Substitutions in a minibinder against Brevibacillus YlqD

The starting design is a 91-residue helical minibinder that rests mainly its second and third helices, and the following loop, against the YlqD protein of Brevibacillus.

Starting design: MKFSLEILRMMLSVLQRLADENPEEAEALFRVLSKAARLYSREADEKGEKESIATAISINQKVSQIAEDYNFDYASISDEEVEARMSRLQQ

Target: MLTIYRSVQVKIIMTEAARAVLVDQYQRQIQQQKDEWQRWQFQAKKILADAKKKSAERYSLAQEKIAREERQRQEKLENLQYQLLQAEKLPIGSELDYQTVQSPVNIQVGDVWDEIMAGTEILIKDGRVHEIRQRT

Most contacts fall on the target's helical stretch from Gln72 to Gln86 and on the loop and strand running to Asp97. Nobody measured binding here: all structures and outcomes are computed predictions. Substitutions are always in the binder, and each mutant is compared with the baseline, the best design so far.

1. Does the p.Gln61Ser, p.Tyr74His mutant bind less well than the baseline? Result: Yes, it is predicted to bind less well. In the baseline, Gln61 of helix 3 grazes target Leu22, Tyr26 and Gln83, while loop residue Tyr74 lies against target Glu75, Lys76 and Asn79. Both replacements are smaller, but the mutant cannot be placed reliably, so its contacts are unknown.

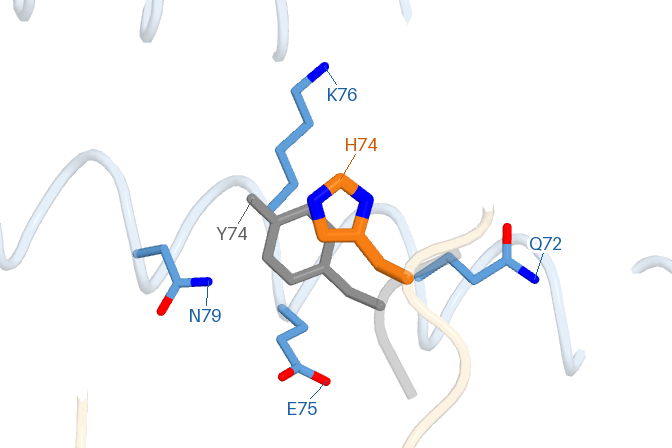
The p.Tyr74His substitution, with the old side chain gray, the new one orange, and target Gln72, Glu75, Lys76 and Asn79 blue. Throughout, dashed lines are the polar contacts of just the one model drawn; some don't hold up in repeat predictions, and the text doesn't count them.

2. Where does p.Arg38Val stand relative to the baseline? Result: Behind it in predicted binding. Arg38 in binder helix 2 forms a salt bridge with target Glu75 and touches Asn79 and Tyr82. No dependable pose emerges with valine, which probably lacks the necessary reach and charge.

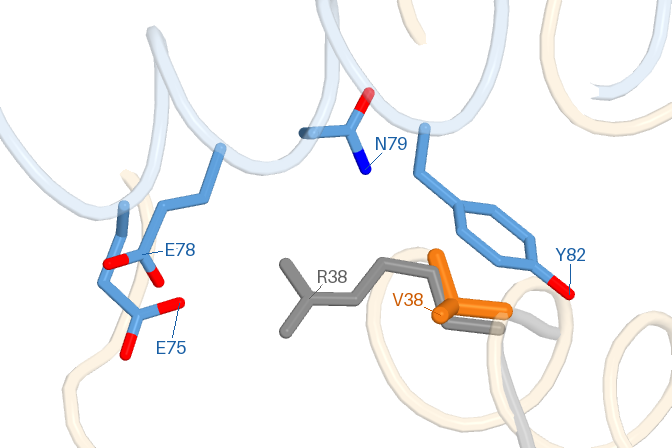
The p.Arg38Val substitution beside target Glu75, Glu78, Asn79 and Tyr82.

3. Would you expect p.Arg42Leu with p.Tyr74Arg to destabilise the complex? Result: Yes, destabilisation is predicted. Binder Arg42, in helix 2, has a backbone hydrogen bond with target Tyr82, and Tyr74 supplies a ring against the target helix. The mutant's placement is uncertain, and neither substitution can be blamed alone.

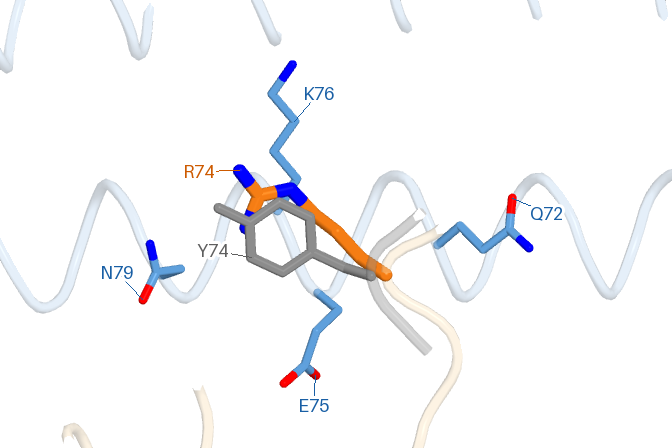
The p.Tyr74Arg substitution, laid onto the earlier pose, with target Gln72, Glu75, Lys76 and Asn79.

4. Does the p.Glu68Asp, p.Tyr74His mutant bind less well than the baseline? Result: Yes, its computed binding is weaker. Glu68 in binder helix 3 pairs with target Lys76, which binder Tyr74 also touches. Shortening both may loosen this patch, though no trustworthy pose confirms it.

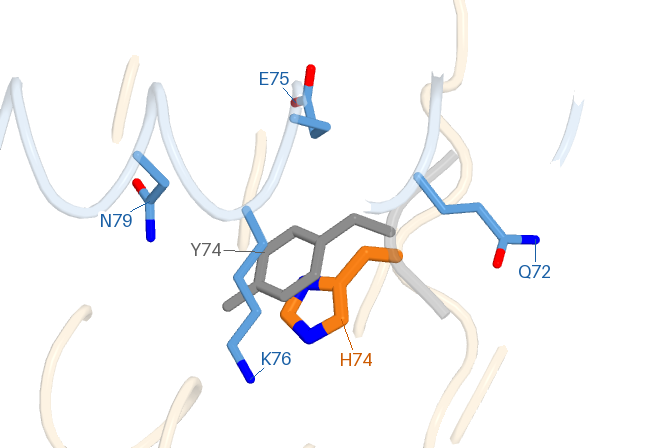
The p.Tyr74His substitution near target Gln72, Glu75, Lys76 and Asn79.

5. Where does p.Lys50Glu with p.Ser58Val stand against the baseline? Result: Behind it in modelled binding. In binder helix 3, Lys50 leans on target Pro91 and Ser58 hydrogen-bonds to the backbone of target Asp97. One charge is reversed and a hydroxyl removed, but without a settled pose the cause stays open.

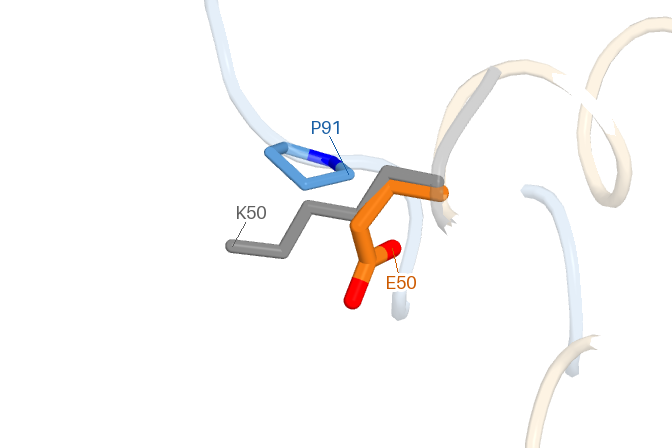
The p.Lys50Glu substitution, laid onto the earlier pose, with target Pro91.

6. Would p.Asn60Phe with p.Tyr74His destabilise the complex? Result: Yes, a less stable complex is expected. Asn60 in binder helix 3 sits against target Gln83. A bulky ring may suit that polar neighbour poorly, but binder Tyr74 changes too, and the new contacts cannot be established.

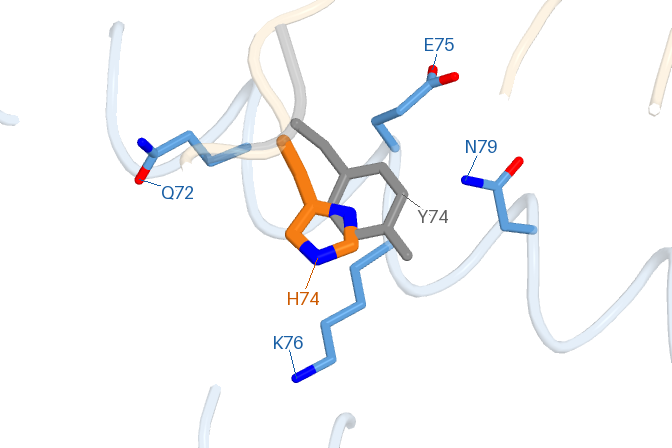
The p.Tyr74His substitution alongside target Gln72, Glu75, Lys76 and Asn79.

7. Does the p.Lys50Asn, p.Tyr74Arg mutant bind less well than the baseline? Result: Yes, far less well, by prediction. The substitutions alter the binder's partners for target Pro91 and for Glu75, Lys76 and Asn79. Disturbing both patches may compound the cost, though no reliable pose is available. The starting design remains the baseline.

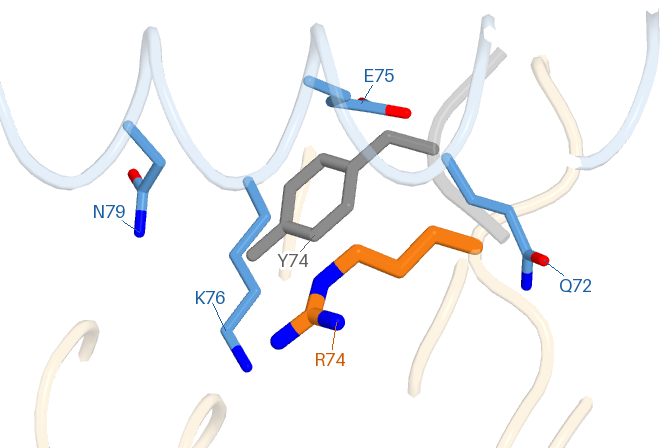
The p.Tyr74Arg substitution near target Gln72, Glu75, Lys76 and Asn79.

8. Where does p.Thr55Lys stand relative to the baseline? Result: Ahead in predicted binding, and it is carried forward. This helix 3 position only brushes target Asp97 before and after, so the contacts do not explain the gain. Longer-range attraction between lysine and aspartate is one possibility.

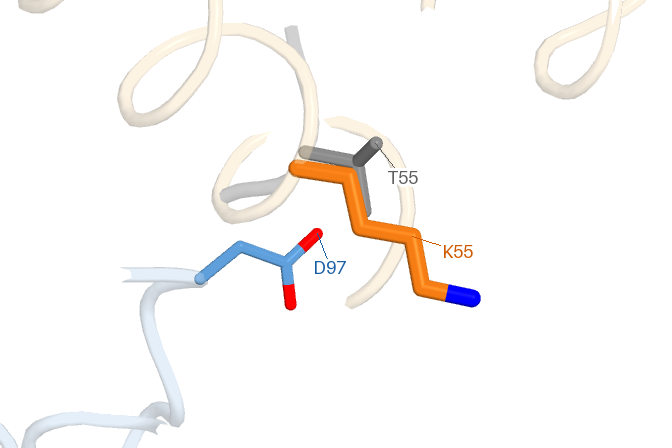
The p.Thr55Lys substitution with target Asp97.

9. Would you expect p.Arg42Lys with p.Ile57Phe to destabilise the complex? Result: No, it is predicted to be greatly stabilised, and both substitutions are kept. Ile57 in binder helix 3 touches target Gln86, Leu90 and Leu96. Phenylalanine also reaches Leu22, Tyr26, Gln83 and Ala87, apparently filling a largely hydrophobic pocket. Binder Lys42 settles against target Tyr82 with a backbone hydrogen bond, where the baseline's arginine only skims it. Binder Ser41 gains a hydrogen bond to Tyr82, and Ser64 switches from target Gln83 to Asn79. The two substitutions' contributions are not separated.

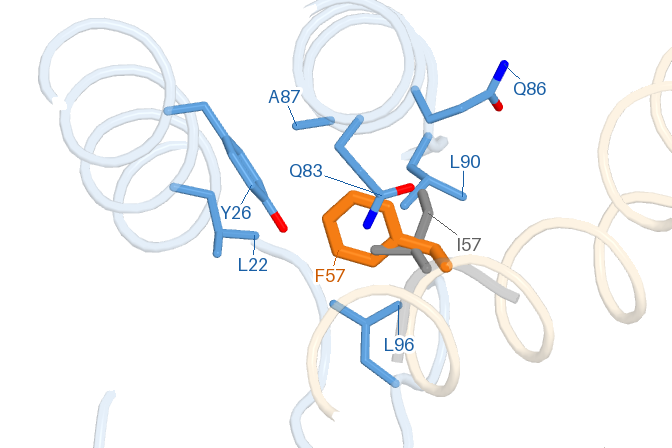
The p.Ile57Phe substitution among target Leu22, Tyr26, Gln83, Gln86, Ala87, Leu90 and Leu96.

10. Does the p.Lys50Leu, p.Asp73Asn mutant bind less well than the baseline? Result: Yes, weaker binding is predicted. Position 50 still meets target Pro91, and loop position 73 still meets target Gln72. The cost may be indirect: despite some new contacts, binder Arg9 and Arg38 lose their salt bridges to target Asp97 and Glu75.

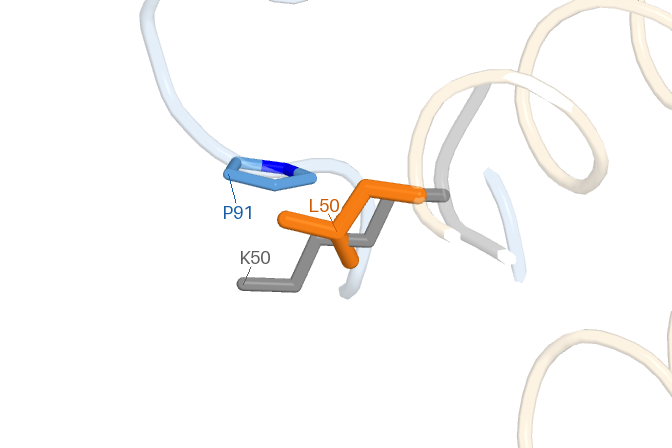
The p.Lys50Leu substitution beside target Pro91.

11. Where does p.Arg38Ala with p.Ser58Ala stand against the baseline? Result: Behind it in computed binding. Binder Ala38 gives up target Glu75 and Tyr82. Ala58 still touches target Asp97 but loses the hydrogen bond, while binder Lys62 gains one to the backbone of target Tyr98. As in mutant 2, losing the long, charged arginine plausibly matters.

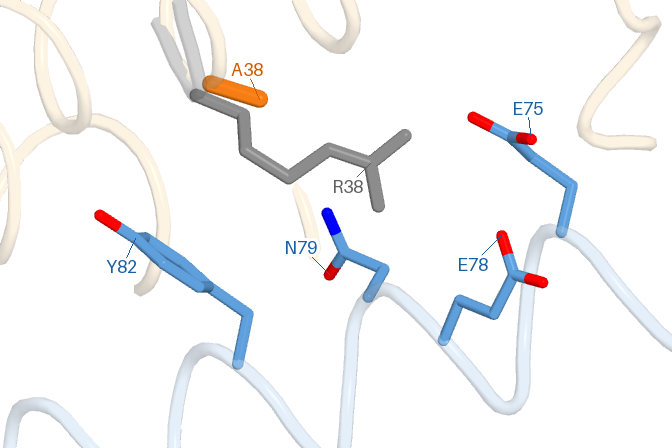
The p.Arg38Ala substitution with target Glu75, Glu78, Asn79 and Tyr82.

12. Would p.Ser41Arg with p.Phe57Ser destabilise the complex? Result: Yes, the modelled complex is less stable. The binder sits differently, and neither new residue holds a lasting contact. Serine is probably too small for the pocket around target Leu90, and arginine may not fit where Ser41 of helix 2 bonds to target Tyr82.

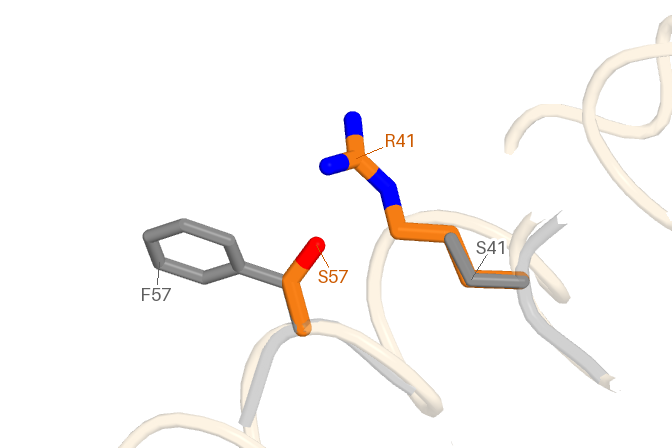
The p.Phe57Ser and p.Ser41Arg substitutions, with the old binder laid onto the new pose.

13. Does the p.Lys42Arg, p.Glu68Asp mutant bind less well than the baseline? Result: No, it is predicted to bind about as well, and the baseline stays. Binder Arg42 keeps the backbone hydrogen bond with target Tyr82 but packs less. Asp68 forms a salt bridge with target Lys76, which Glu68 only grazes in this baseline. The effects may be small or may cancel.

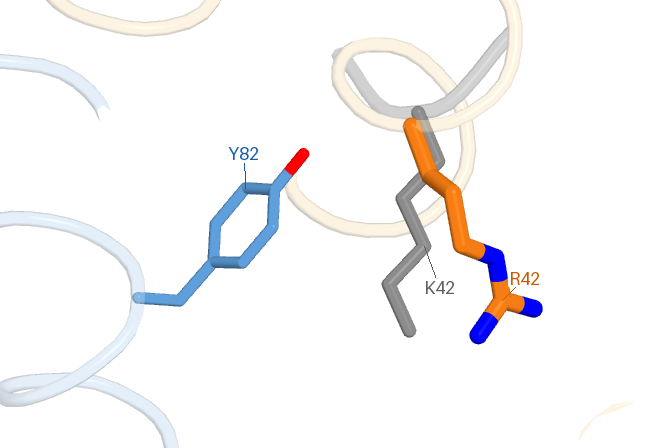
The p.Lys42Arg substitution beside target Tyr82.

14. Where does p.Lys35Leu with p.Ser76Phe stand relative to the baseline? Result: Behind it in predicted binding. Position 35 in helix 2 has no persistent contact either way. In the binder loop, Ser76 touches target Glu75, and phenylalanine adds Glu78, Asn79 and Tyr82. The ring may crowd out helix 2: despite gains along helix 3, binder Arg38 loses its salt bridge, and Ser41 and Lys42 lose interactions with Tyr82.

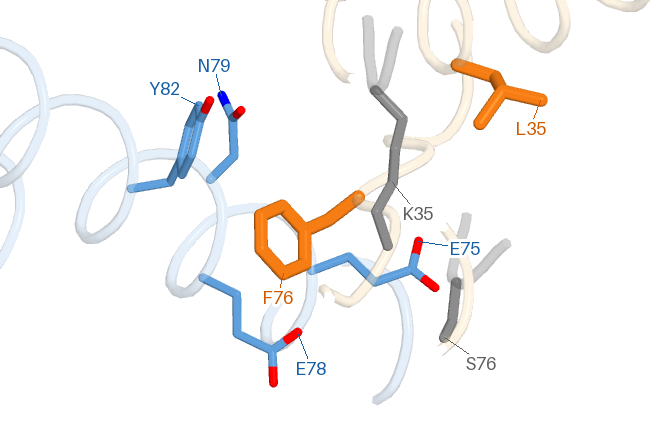
The p.Ser76Phe and p.Lys35Leu substitutions, the old binder laid onto the new pose, with target Glu75, Glu78, Asn79 and Tyr82.

15. Would you expect p.Lys42Pro with p.Ala75Ile to destabilise the complex? Result: Yes, lower stability is predicted. Binder loop residue Ala75 scarcely reaches target Glu75, whereas isoleucine rests on Gln72. However, binder positions 41 and 42 let go of target Tyr82, and Lys62 replaces Arg9 as the salt-bridge partner of target Asp97. Proline, lacking a backbone amide hydrogen, may distort helix 2.

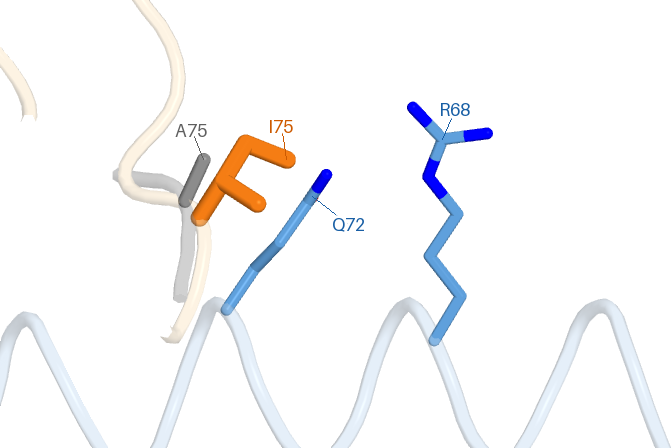
The p.Ala75Ile substitution with target Arg68 and Gln72.

16. Does the p.Ser58Met, p.Tyr74Lys mutant bind less well than the baseline? Result: No, computed binding is about level, and neither substitution is kept. Binder Met58 lies against target Leu96 and Asp97 without serine's hydrogen bond. Lys74 trades ring packing for a salt bridge to target Glu78 and hydrogen bonds with Glu75 and Asn79. Binder Arg38 shifts from Glu75 to Glu78, and Arg9 loses its bridge to Asp97. Gains and losses appear to balance.

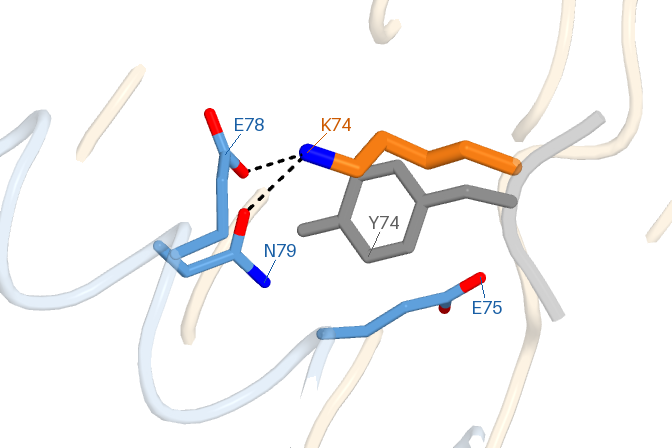
The p.Tyr74Lys substitution, the old binder laid onto the new pose, with target Glu75, Glu78 and Asn79.

17. Where does p.Ile53Gln with p.Ser58Gly stand against the baseline? Result: Ahead in predicted binding, and both are carried forward. In binder helix 3, Gln53 retains isoleucine's contact with target Leu90 and adds a hydrogen bond to Gln86. Gly58 loses serine's hydrogen bond and only skims target Leu96 and Asp97. The new bond or the extra room may outweigh several costs: binder Lys50 leaves target Pro91, Lys55 loses a salt bridge to target Asp97, and Arg9 approaches the target's like-charged Lys11 and Arg135.

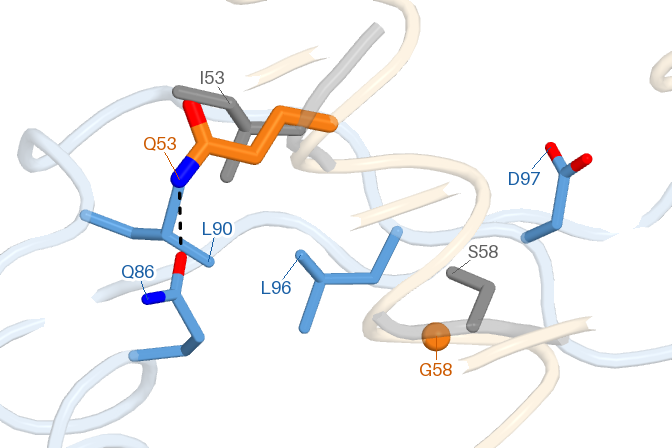
The p.Ile53Gln and p.Ser58Gly substitutions with target Gln86, Leu90, Leu96 and Asp97.

18. Would p.Ala54Ile with p.Asn60Ala destabilise the complex? Result: Yes, it is expected to be less stable. Position 54 in helix 3 moves from target Leu90 to Ser94 and Leu96, while binder Ala60 cannot make asparagine's hydrogen bonds to target Asn79 and Gln83. Either change could outweigh the accompanying relief of like-charge contacts at target Lys11 and Arg135.

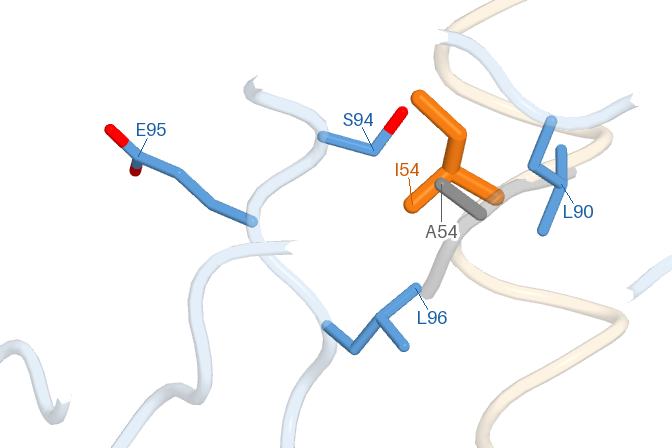
The p.Ala54Ile substitution with target Leu90, Ser94, Glu95 and Leu96.

The best design overall is mutant 17, which carries p.Arg42Lys, p.Ile53Gln, p.Thr55Lys, p.Ile57Phe and p.Ser58Gly. Its interface is modelled with confidence, and it is predicted to bind far better than the start.

Final design: MKFSLEILRMMLSVLQRLADENPEEAEALFRVLSKAARLYSKEADEKGEKESQAKAFGINQKVSQIAEDYNFDYASISDEEVEARMSRLQQ

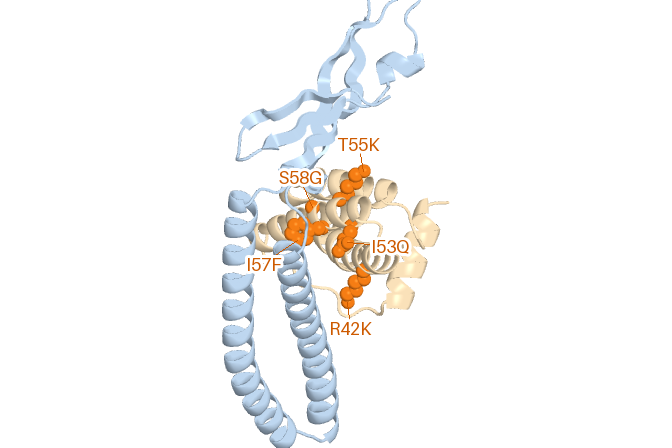
The final complex, with the target pale blue, the binder pale orange and side chains that differ from the start as orange spheres.

Against YlqD, the predictions favor a binder whose helix 3 sets an aromatic ring, Phe57, among target Leu22, Tyr26, Ala87, Leu90 and Leu96. Around it they favor amides at 53 and 60 for target Gln86, Asn79 and Gln83, and small residues at 54 and 58, although all of this evidence comes from paired substitutions. Single substitutions support lysine at 55, near target Asp97, and arginine at 38, facing target Glu75. Target Tyr82 is served by serine at 41 and lysine or arginine at 42. Tyrosine at 74 covers the target helix, with lysine tolerated in one pairing.

The predictions disfavor short nonpolar residues at binder position 38. They also disfavor the tested pairs containing histidine or arginine at 74, proline at 42, serine at 57, bulky residues at 41 or 76, or a replacement for Lys50. Extra contacts tend not to pay when helix 2 loses its hold on the target's acidic patch and Tyr82.